# Redesigning a minibinder for a cupin protein

The target is an (S)-ureidoglycine aminohydrolase cupin domain-containing protein from Gammaproteobacteria.

Target sequence: MPVTIDKVVAFSHHPLAPTASEPPPERRFEGTPKQGTANYFTDSTRQLDAGFWESEPGKWHAVSERNEFCYILEGHVRIADEQGNSKDFRKGDAFMIPYGFKGTWQILEFTKKYYVIFVPESR

Starting binder sequence: SVIKEQRKAYKKILKELKELLKRVEKEGSKGITEEDIKKVREKIREYKDKFGANYNYDVLLAYYNKLKKAFNR

Modelled complex:
């Protein structure tokens, strides 16, 4: 069947209510941030997801088993590696979290982002 | 609530992953099957579909990748 304009997904036209979550307790350093995820698109191979994410302030340990593009719509994110070196991202910033990154995510202000996530399934 | 449902599902899948990993580490690839690996991978995909590609999902993927690596060793 042809892929037509009805398959083009606009995140803003029909906004989805985010599904609530919290980081697991064993991975949290600060706070119990209420987080939300609204996934707008998953490709036919189920390797790529795109959507919206938000979080209250908090800090948690993260291990990335995917490549993730992030675009910050609002707020303030600090990403640090295991050596303590960090980068800050704010409204209008875009970044990639590459597969295998280990470190911390810290949300310093209520944050909203768009994401694209690729989970490689090849042997 | 959605958070409680999500936490219950997360803990159940994580427990299964840890149990499968334990069997593979003790008994080698003979301890589990490729079907066991495929089934738990599908549970993780269903988790993502239901609750989103959130941090809990990342933790489940990390254990799954450890399991695959141990099985293929």
């Amino acid at each position: 069947m042809p892929v037509t304009i009805d398959k083009v997904v606009a995140f803003s036209h029909h906004p989805l209510a985010p599904t609530a979550s919290e980081p697991p307790p064993e991975r949290r350093f600060e706070g119990t941030p209420k987080q939300g995820t609204a996934n707008y698109f998953t490709d036919s191979t189920r390797q790529l997801d795109a959507g919206f994410w938000e979080s209250e302030p908090g800090k948690w340990h993260a291990v990335s088993e995917r490549n993730e593009f992030c675009y910050i719509l609002e707020g303030h994110v600090r990403i640090a590696d295991e050596q303590g070196n960090s980068k800050d991202f704010r409204k209008g910033d875009a970044f990639m979290i590459p597969y295998g990154f280990k470190g911390t995510w810290q949300i310093l202000e209520f944050t909203k982002k768009y994401y694209v996530i690729f989970v490689p399934e090849s042997r | 609530s959605v958070i409680k449902e999500q936490r219950k599902a997360y803990k159940k899948i994580l427990k299964e992953l840890k149990e499968l990993l334990k069997r593979v580490e003790k008994e080698g690839s003979k301890g589990i099957t490729e079907e066991d690996i495929k089934k738990v991978r599908e549970k993780i995909r269903e988790y993502k579909d239901k609750f989103g590609a959130n941090y809990n999902y990342d933790v489940l993927l990390a254990y799954y990748n450890k399991l695959k690596k141990a099985f293929n060793r």

All structures and binding outcomes here are computed predictions, not measurements.

## Trial 1: Arg45Tyr

Binder Arg45 forms a salt bridge with target Glu121 but also lies against target Arg46, a like charge. Is Arg45Tyr enhancing, neutral or detrimental for predicted affinity?

Prediction: Enhancing. Tyrosine still rests on Arg46, and relief from charge repulsion may outweigh losing the Glu121 salt bridges of binder residues 41 and 45. This becomes the working design.

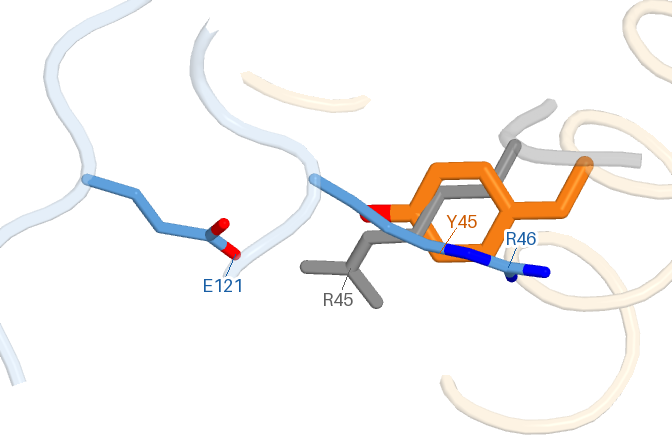
Arg45Tyr beside target Arg46 and Glu121, with the old side chain gray, the new one orange and target residues blue. Only one of the repeated predictions is pictured each time, with dashes for its possible hydrogen bonds; a bond that most other predictions lack is treated as absent in the text.

## Trial 2: Phe51Ile and Ala62Thr

Binder Phe51 grazes target Thr19, and binder Ala62 sits against target Glu65. Which way does predicted affinity move?

Prediction: Downward, so both mutations are dropped. Ile51 makes only glancing contacts. Thr62 adds a hydrogen bond to Glu65, but packing on target Ser21, Pro23 and Pro24 is lost elsewhere, perhaps the greater cost.

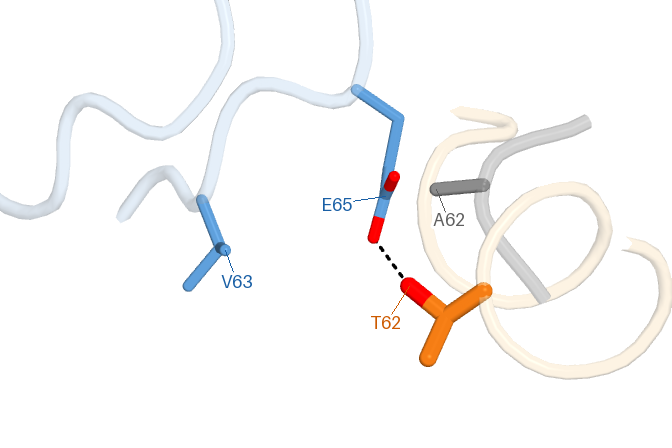
Ala62Thr with target Val63 and Glu65.

## Trial 3: Ala62Thr, Lys68Arg and Lys69Leu

Binder Ala62 contacts target Glu65, and binder Lys68 brushes target Arg123. Binder Lys69 pairs with target Glu65 and hydrogen-bonds to target Tyr99. Would these mutations mature the predicted affinity?

Prediction: No, they erode it sharply and are discarded. Thr62 stays on Glu65, and Arg68 bonds to target Glu121 and Ser122. Leucine cannot replace Lys69's polar bonds, a plausible but unisolated cause.

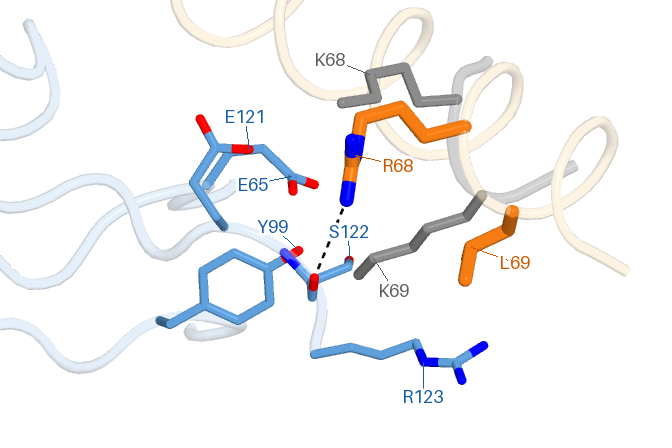
Lys68Arg and Lys69Leu with target Glu65, Tyr99, Glu121, Ser122 and Arg123.

## Trial 4: Arg7Asn

Binder Arg7 makes a salt bridge with target Glu22 while lying near positively charged target Arg28. How would Arg7Asn change the modelled interaction?

Prediction: It would weaken it, so Arg7 stays. Asn7 finds no stable partner, and binder Asn56 loses its hydrogen bond to Glu22's backbone. In this setting, the hold on Glu22 seems to outweigh the repulsion.

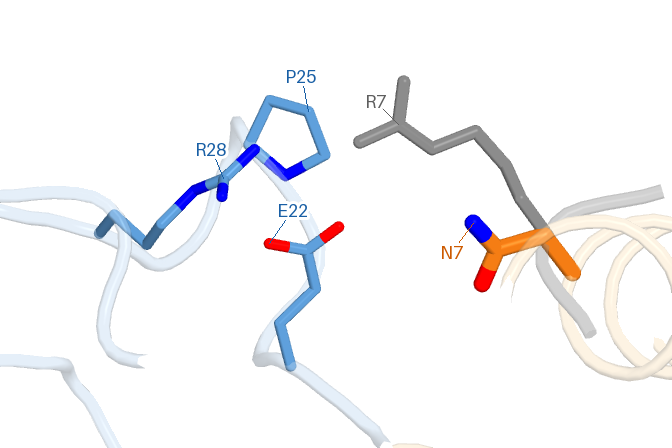
Arg7Asn with target Glu22, Pro25 and Arg28.

## Trial 5: Tyr10His, Asn54Tyr and Lys69Glu

Binder Tyr10 rests on target Pro24, binder Asn54 rests on target Ser21, and binder Lys69 bonds to target Glu65 and Tyr99. Could these mutations boost predicted binding?

Prediction: No, they likely reduce it and are set aside. Tyr54 gains extensive contacts, including target Trp53, Tyr115 and Ile117. However, His10 and Glu69 disengage, and the binder's first helix loses contacts with target Ala20 and Ser21. The new patch apparently cannot compensate.

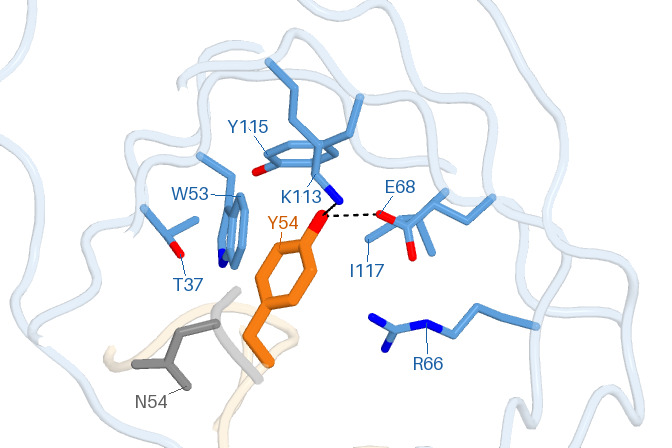
Asn54Tyr among target residues including Trp53, Glu68, Lys113, Tyr115 and Ile117.

## Trial 6: Tyr45Glu, Lys68Asn and Lys69Tyr

The binder's Tyr45, Lys68 and Lys69 meet the target's Arg46, Arg123 (lightly) and Glu65 with Tyr99, respectively. Is this set enhancing, neutral or detrimental for predicted affinity?

Prediction: Detrimental, and the working design stands. Glu45 pairs with Arg46, and Asn68 hydrogen-bonds to target Ser122. Yet Tyr69 has no lasting contact, and binder Tyr55 trades its packing on target Pro23, Pro24 and Arg27 for other partners. Either loss could be responsible.

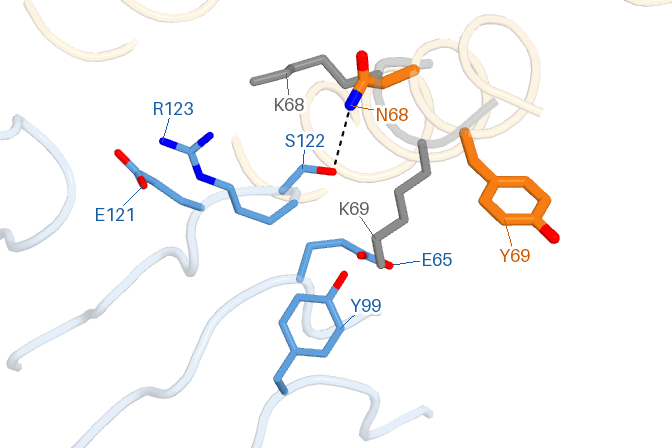
Lys68Asn and Lys69Tyr with target Glu65, Tyr99, Glu121, Ser122 and Arg123.

## Trial 7: Tyr55Asp

Binder Tyr55, in the third helix, nestles among target Pro23, Pro24, Arg27, Trp60, His61 and Val63, hydrogen-bonding to Arg27 and the His61 backbone. Which direction does predicted affinity take with Tyr55Asp?

Prediction: It stays about level, and Tyr55 is retained. Asp55 still touches Pro24 and hydrogen-bonds to Trp60, while binder Asp58 gains a salt bridge with Arg27. New polar bonds may offset the lost ring.

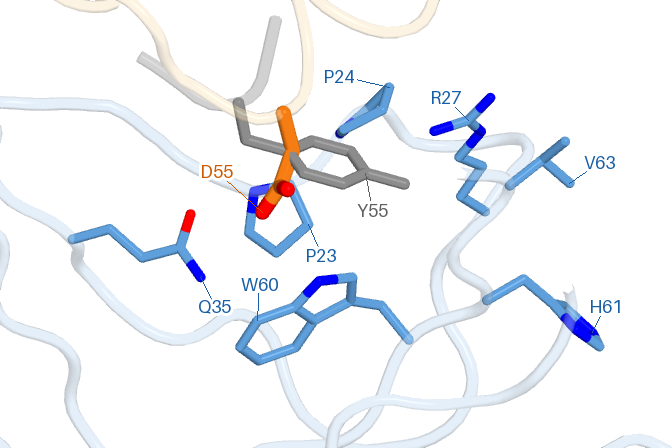
Tyr55Asp among target residues including Pro23, Pro24, Arg27, Trp60 and His61.

## Trial 8: Ala53Leu and Lys69His

Ala53, in a binder loop, touches target Asn39, while binder Lys69 bonds to target Glu65 and Tyr99. Would this pair count as affinity-maturing in the model?

Prediction: No, it erodes affinity and is not kept. Leu53 additionally reaches target Asp49 and Ile117, but His69 disengages and contacts with target Ser21, Pro23 and Pro24 disappear. Those losses may outweigh the added packing.

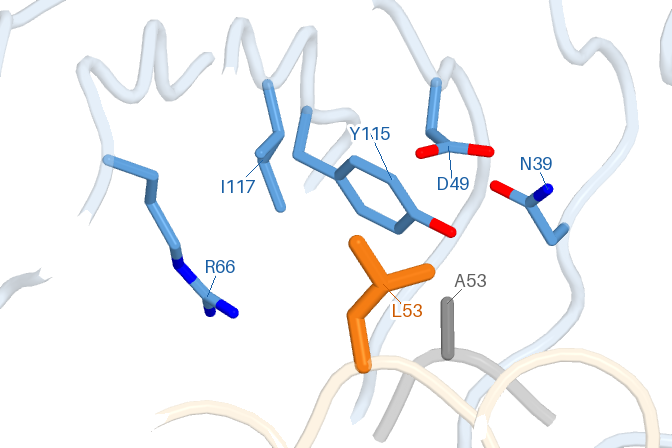
Ala53Leu with target Asn39, Asp49, Arg66, Tyr115 and Ile117.

## Trial 9: Phe51Glu and Tyr55Phe

Binder Phe51 skims target Thr19, and binder Tyr55 hydrogen-bonds to target Arg27 and His61. How would these mutations alter the modelled interaction?

Prediction: They would weaken it greatly and are rejected. No reliable bound arrangement emerges, so contacts cannot explain the result. Removing Tyr55's hydroxyl and putting a charge at a hydrophobic position are both suspects.

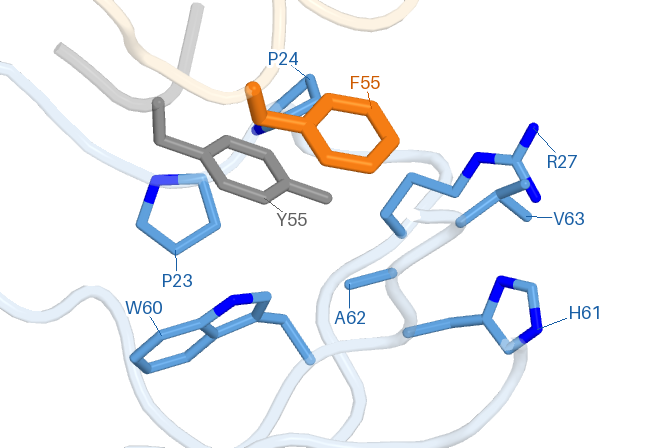
Tyr55Phe among target residues including Pro24, Arg27, Trp60 and His61.

## Trial 10: Arg7Tyr, Ala53Tyr and Lys69Phe

The binder's Arg7, Ala53 and Lys69 engage the target's Glu22, Asn39 and Glu65 with Tyr99, respectively. Could these aromatic replacements boost predicted binding?

Prediction: No, they likely reduce it, and none is carried forward. Tyr7 lies on target Pro25, Tyr53 hydrogen-bonds to target Thr37 and Asp49, and Phe69 only brushes target Ser122. The lost salt bridges to Glu22 and Glu65 may be worth more than these gains.

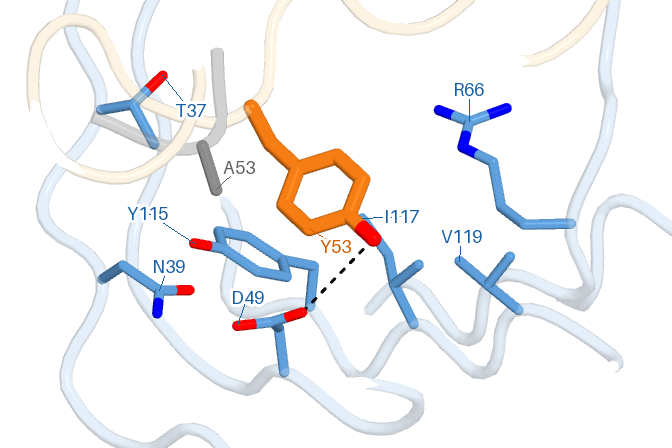
Ala53Tyr among target residues including Thr37, Asn39, Asp49 and Ile117.

## Trial 11: Gln6Asn

Binder Gln6 hydrogen-bonds to the backbone of target Ala20 and leans on target Ser21. Is Gln6Asn enhancing, neutral or detrimental for predicted affinity?

Prediction: Detrimental, so Gln6 remains. Asn6 scarcely reaches either residue. It offers the same amide on a side chain one carbon shorter, which suggests that reach matters here.

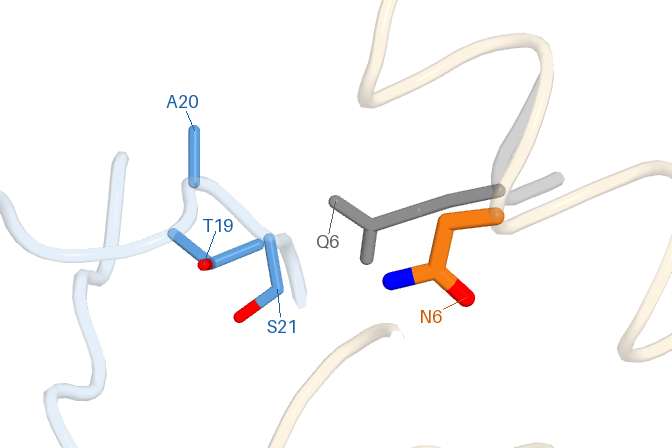
Gln6Asn with target Thr19, Ala20 and Ser21.

## Trial 12: Asn56His

Binder Asn56 hydrogen-bonds to the backbone of target Glu22 and touches target Pro24. Which way does Asn56His move predicted affinity?

Prediction: Downward, so Asn56 stays. Histidine keeps the Pro24 contact but loses the hydrogen bond, and binder Tyr10 comes off Pro24. The ring probably fits this spot less well than the small amide.

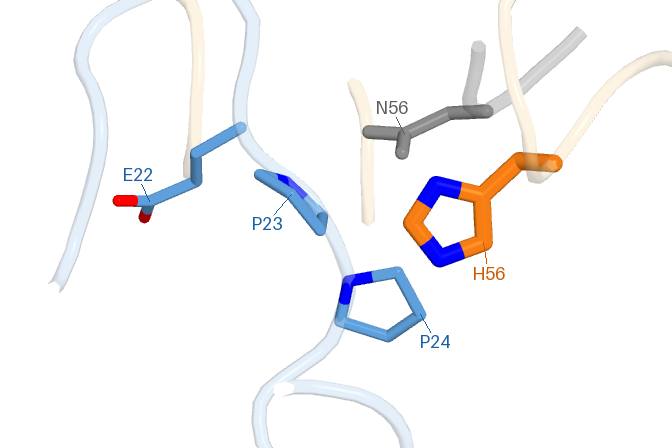
Asn56His with target Glu22, Pro23 and Pro24.

## Trial 13: Tyr45Glu, Asn54Met and Tyr64Leu

Binder Tyr45 and Asn54 lie on target Arg46 and Ser21, respectively, while binder Tyr64 has no consistent partner. Would these mutations mature the predicted affinity?

Prediction: No, they erode it and are dropped. Glu45 pairs with Arg46, Met54 reaches target Trp53, Tyr115 and Ile117, and Leu64 stays uninvolved. The binder shifts, losing contacts from Gln6 and Tyr10. As with Tyr54, a larger residue here may draw the first helix out of place.

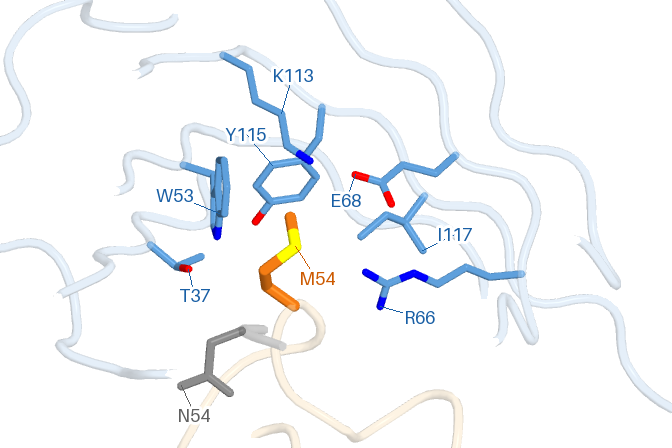
Asn54Met among target residues including Thr37, Trp53, Tyr115 and Ile117.

## Trial 14: Arg7Asn and Asp58Ser

Binder Arg7 pairs with target Glu22 near target Arg28. Binder Asp58 sits against target Val63 and forms a salt bridge with target Arg66. How would this pair change the modelled interaction?

Prediction: It would strengthen it, giving a new working design. Asn7 now hydrogen-bonds to Glu22, and Ser58 keeps both its neighbors, hydrogen-bonding to Arg66. Since Arg7Asn alone fared worse, Ser58 probably supplies or enables the gain, perhaps by removing a charge beside the hydrophobic Val63.

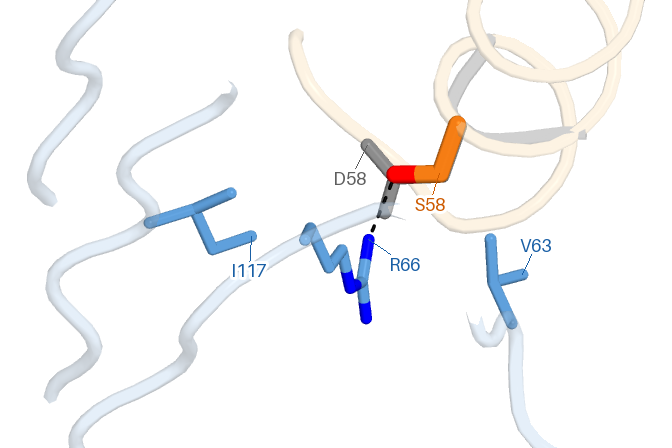
Asp58Ser with target Val63, Arg66 and Ile117.

## Trial 15: Tyr10Gln, Phe51His and Lys69Ala

Binder Tyr10 rests on target Pro24 and hydrogen-bonds to target Glu26. Binder Phe51 and Lys69 now only graze target Thr19 and Ser122, respectively. Could these mutations boost predicted binding?

Prediction: No, they likely reduce it greatly and are discarded. The binder has no dependable placement, so contacts offer no explanation. Phe51 might support the binder's own fold, but this trial cannot establish that.

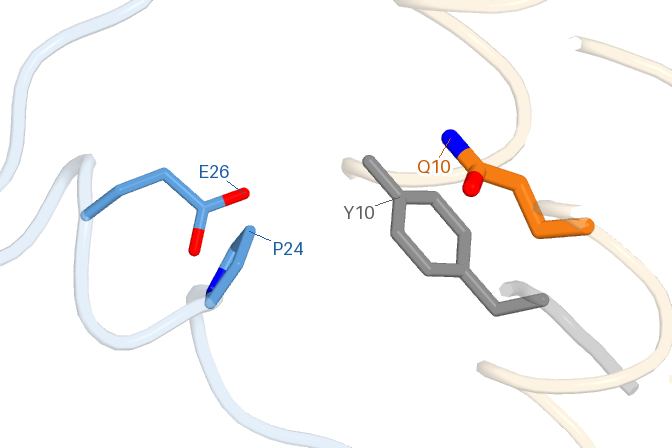
Tyr10Gln with target Pro24 and Glu26.

## Trial 16: Tyr10Asp, Tyr45Arg and Ser58Tyr

Binder Tyr10 contacts target Pro24 and Glu26, binder Tyr45 contacts target Arg46, and binder Ser58 contacts target Val63 and Arg66. Is this set enhancing, neutral or detrimental for predicted affinity?

Prediction: Enhancing, and all three mutations enter the working design. Asp10 pairs with target Arg27, while Arg45 again faces a like charge. Tyr58 keeps its neighbors, extends onto target Ile117 and Val119, and hydrogen-bonds to target Asp49. A ring with a polar tip plausibly suits this mixed surface, though its contribution is not isolated.

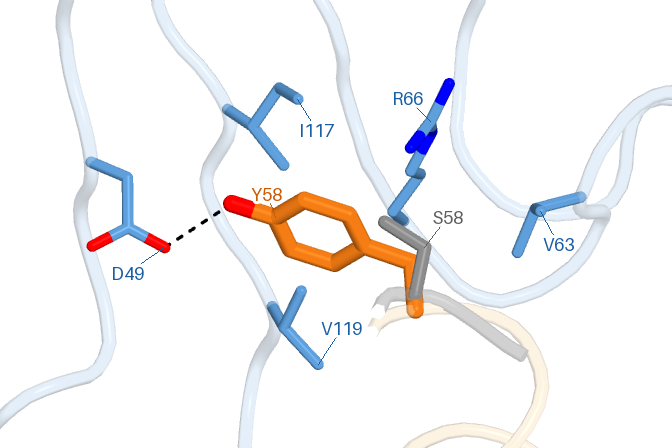
Ser58Tyr with target Asp49, Val63, Arg66, Ile117 and Val119.

## Trial 17: Asp10Tyr, Arg45Tyr and Ala53Pro

The binder's Asp10, Arg45 and Ala53 meet the target's Arg27, Arg46 and Asn39, respectively. Which direction does predicted affinity take?

Prediction: Upward, making this the working design. Tyr10 returns to target Pro24, Tyr45 removes the repulsion with Arg46, and Pro53 touches both Asn39 and target Asp49. Binder Asn7 and Tyr55 also gain hydrogen bonds to target Glu22 and Arg27. Proline may stiffen the loop, but the credit could be shared.

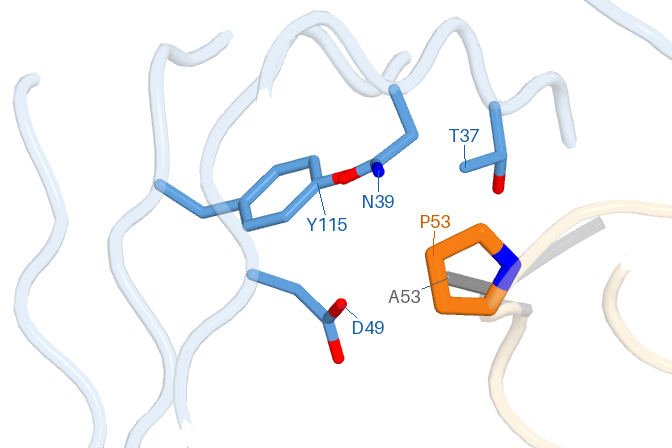
Ala53Pro with target Thr37, Asn39, Asp49 and Tyr115.

## Trial 18: Pro53Val, Tyr55Leu and Ala62Pro

Binder Pro53 lies on target Asn39 and Asp49, binder Tyr55 sits between target Pro24, Arg27 and Trp60, and binder Ala62 touches target Glu65. Would these mutations be affinity-maturing in the model?

Prediction: No, they erode affinity severely and are rejected. Val53 moves toward target Thr37, Leu55 retains only Pro24, and Pro62 stays on Glu65 as the binder shifts. Leucine's lack of a polar group and proline's tendency to distort a helix may both contribute.

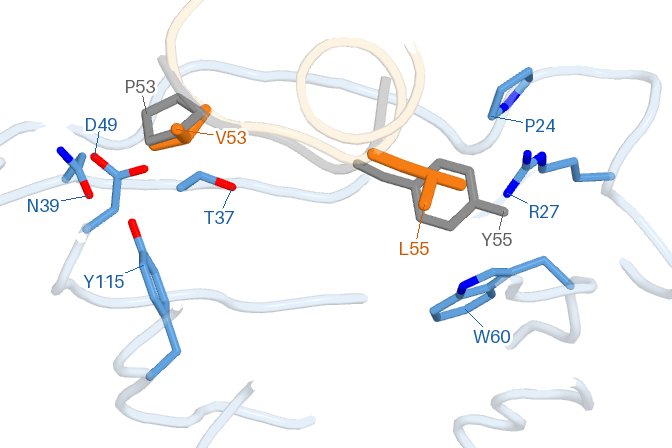
Tyr55Leu and Pro53Val among target residues including Pro24, Arg27, Thr37, Asn39, Asp49 and Trp60.

## The final design

The best design comes from trial 17 and differs from the start by Arg7Asn, Arg45Tyr, Ala53Pro and Asp58Tyr. It is predicted to bind far better than the starting design, with a confidently modelled interface.

Final binder sequence: SVIKEQNKAYKKILKELKELLKRVEKEGSKGITEEDIKKVREKIYEYKDKFGPNYNYYVLLAYYNKLKKAFNR

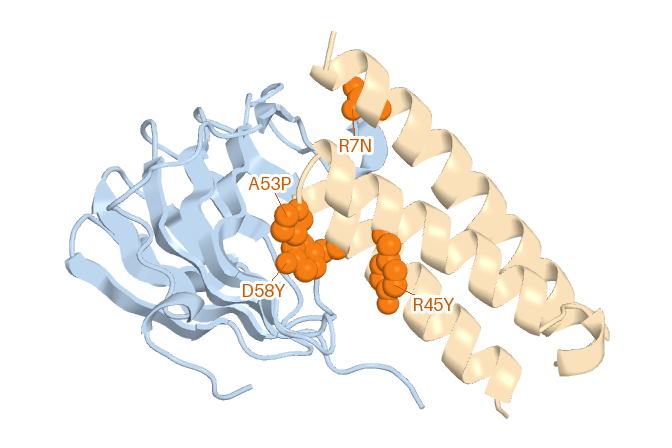
The final complex, with the target pale blue, the binder pale orange and side chains that differ from the start as orange spheres.

## What this target wants from a binder

Along the target's stretch from Ala20 to Pro24, the predictions favor well-placed amides: binder Gln6 and Asn56 bond to the backbone, and shortening the first or enlarging the second fares worse. Binder Ile3 and Tyr10 add packing, while Asn7 appears useful only in combination.

At the center, the predictions favor side chains that can both pack and hydrogen-bond. Binder Tyr55 sits by target Arg27 and Trp60, where aspartate does about as well, and binder Tyr58 spans target Asp49, Val63, Arg66, Ile117 and Val119. They also favor an uncharged tyrosine at binder position 45 against target Arg46, and compact residues, Pro53 and Asn54, in the binder's loop.

The predictions disfavor sets of mutations that put large side chains in that loop, make binder position 55 nonpolar, or replace binder Phe51, Ala62 or Lys69, although none of these changes is tested alone. Above all, they disfavor gaining new contacts at the cost of the hold on target Ala20 to Pro24.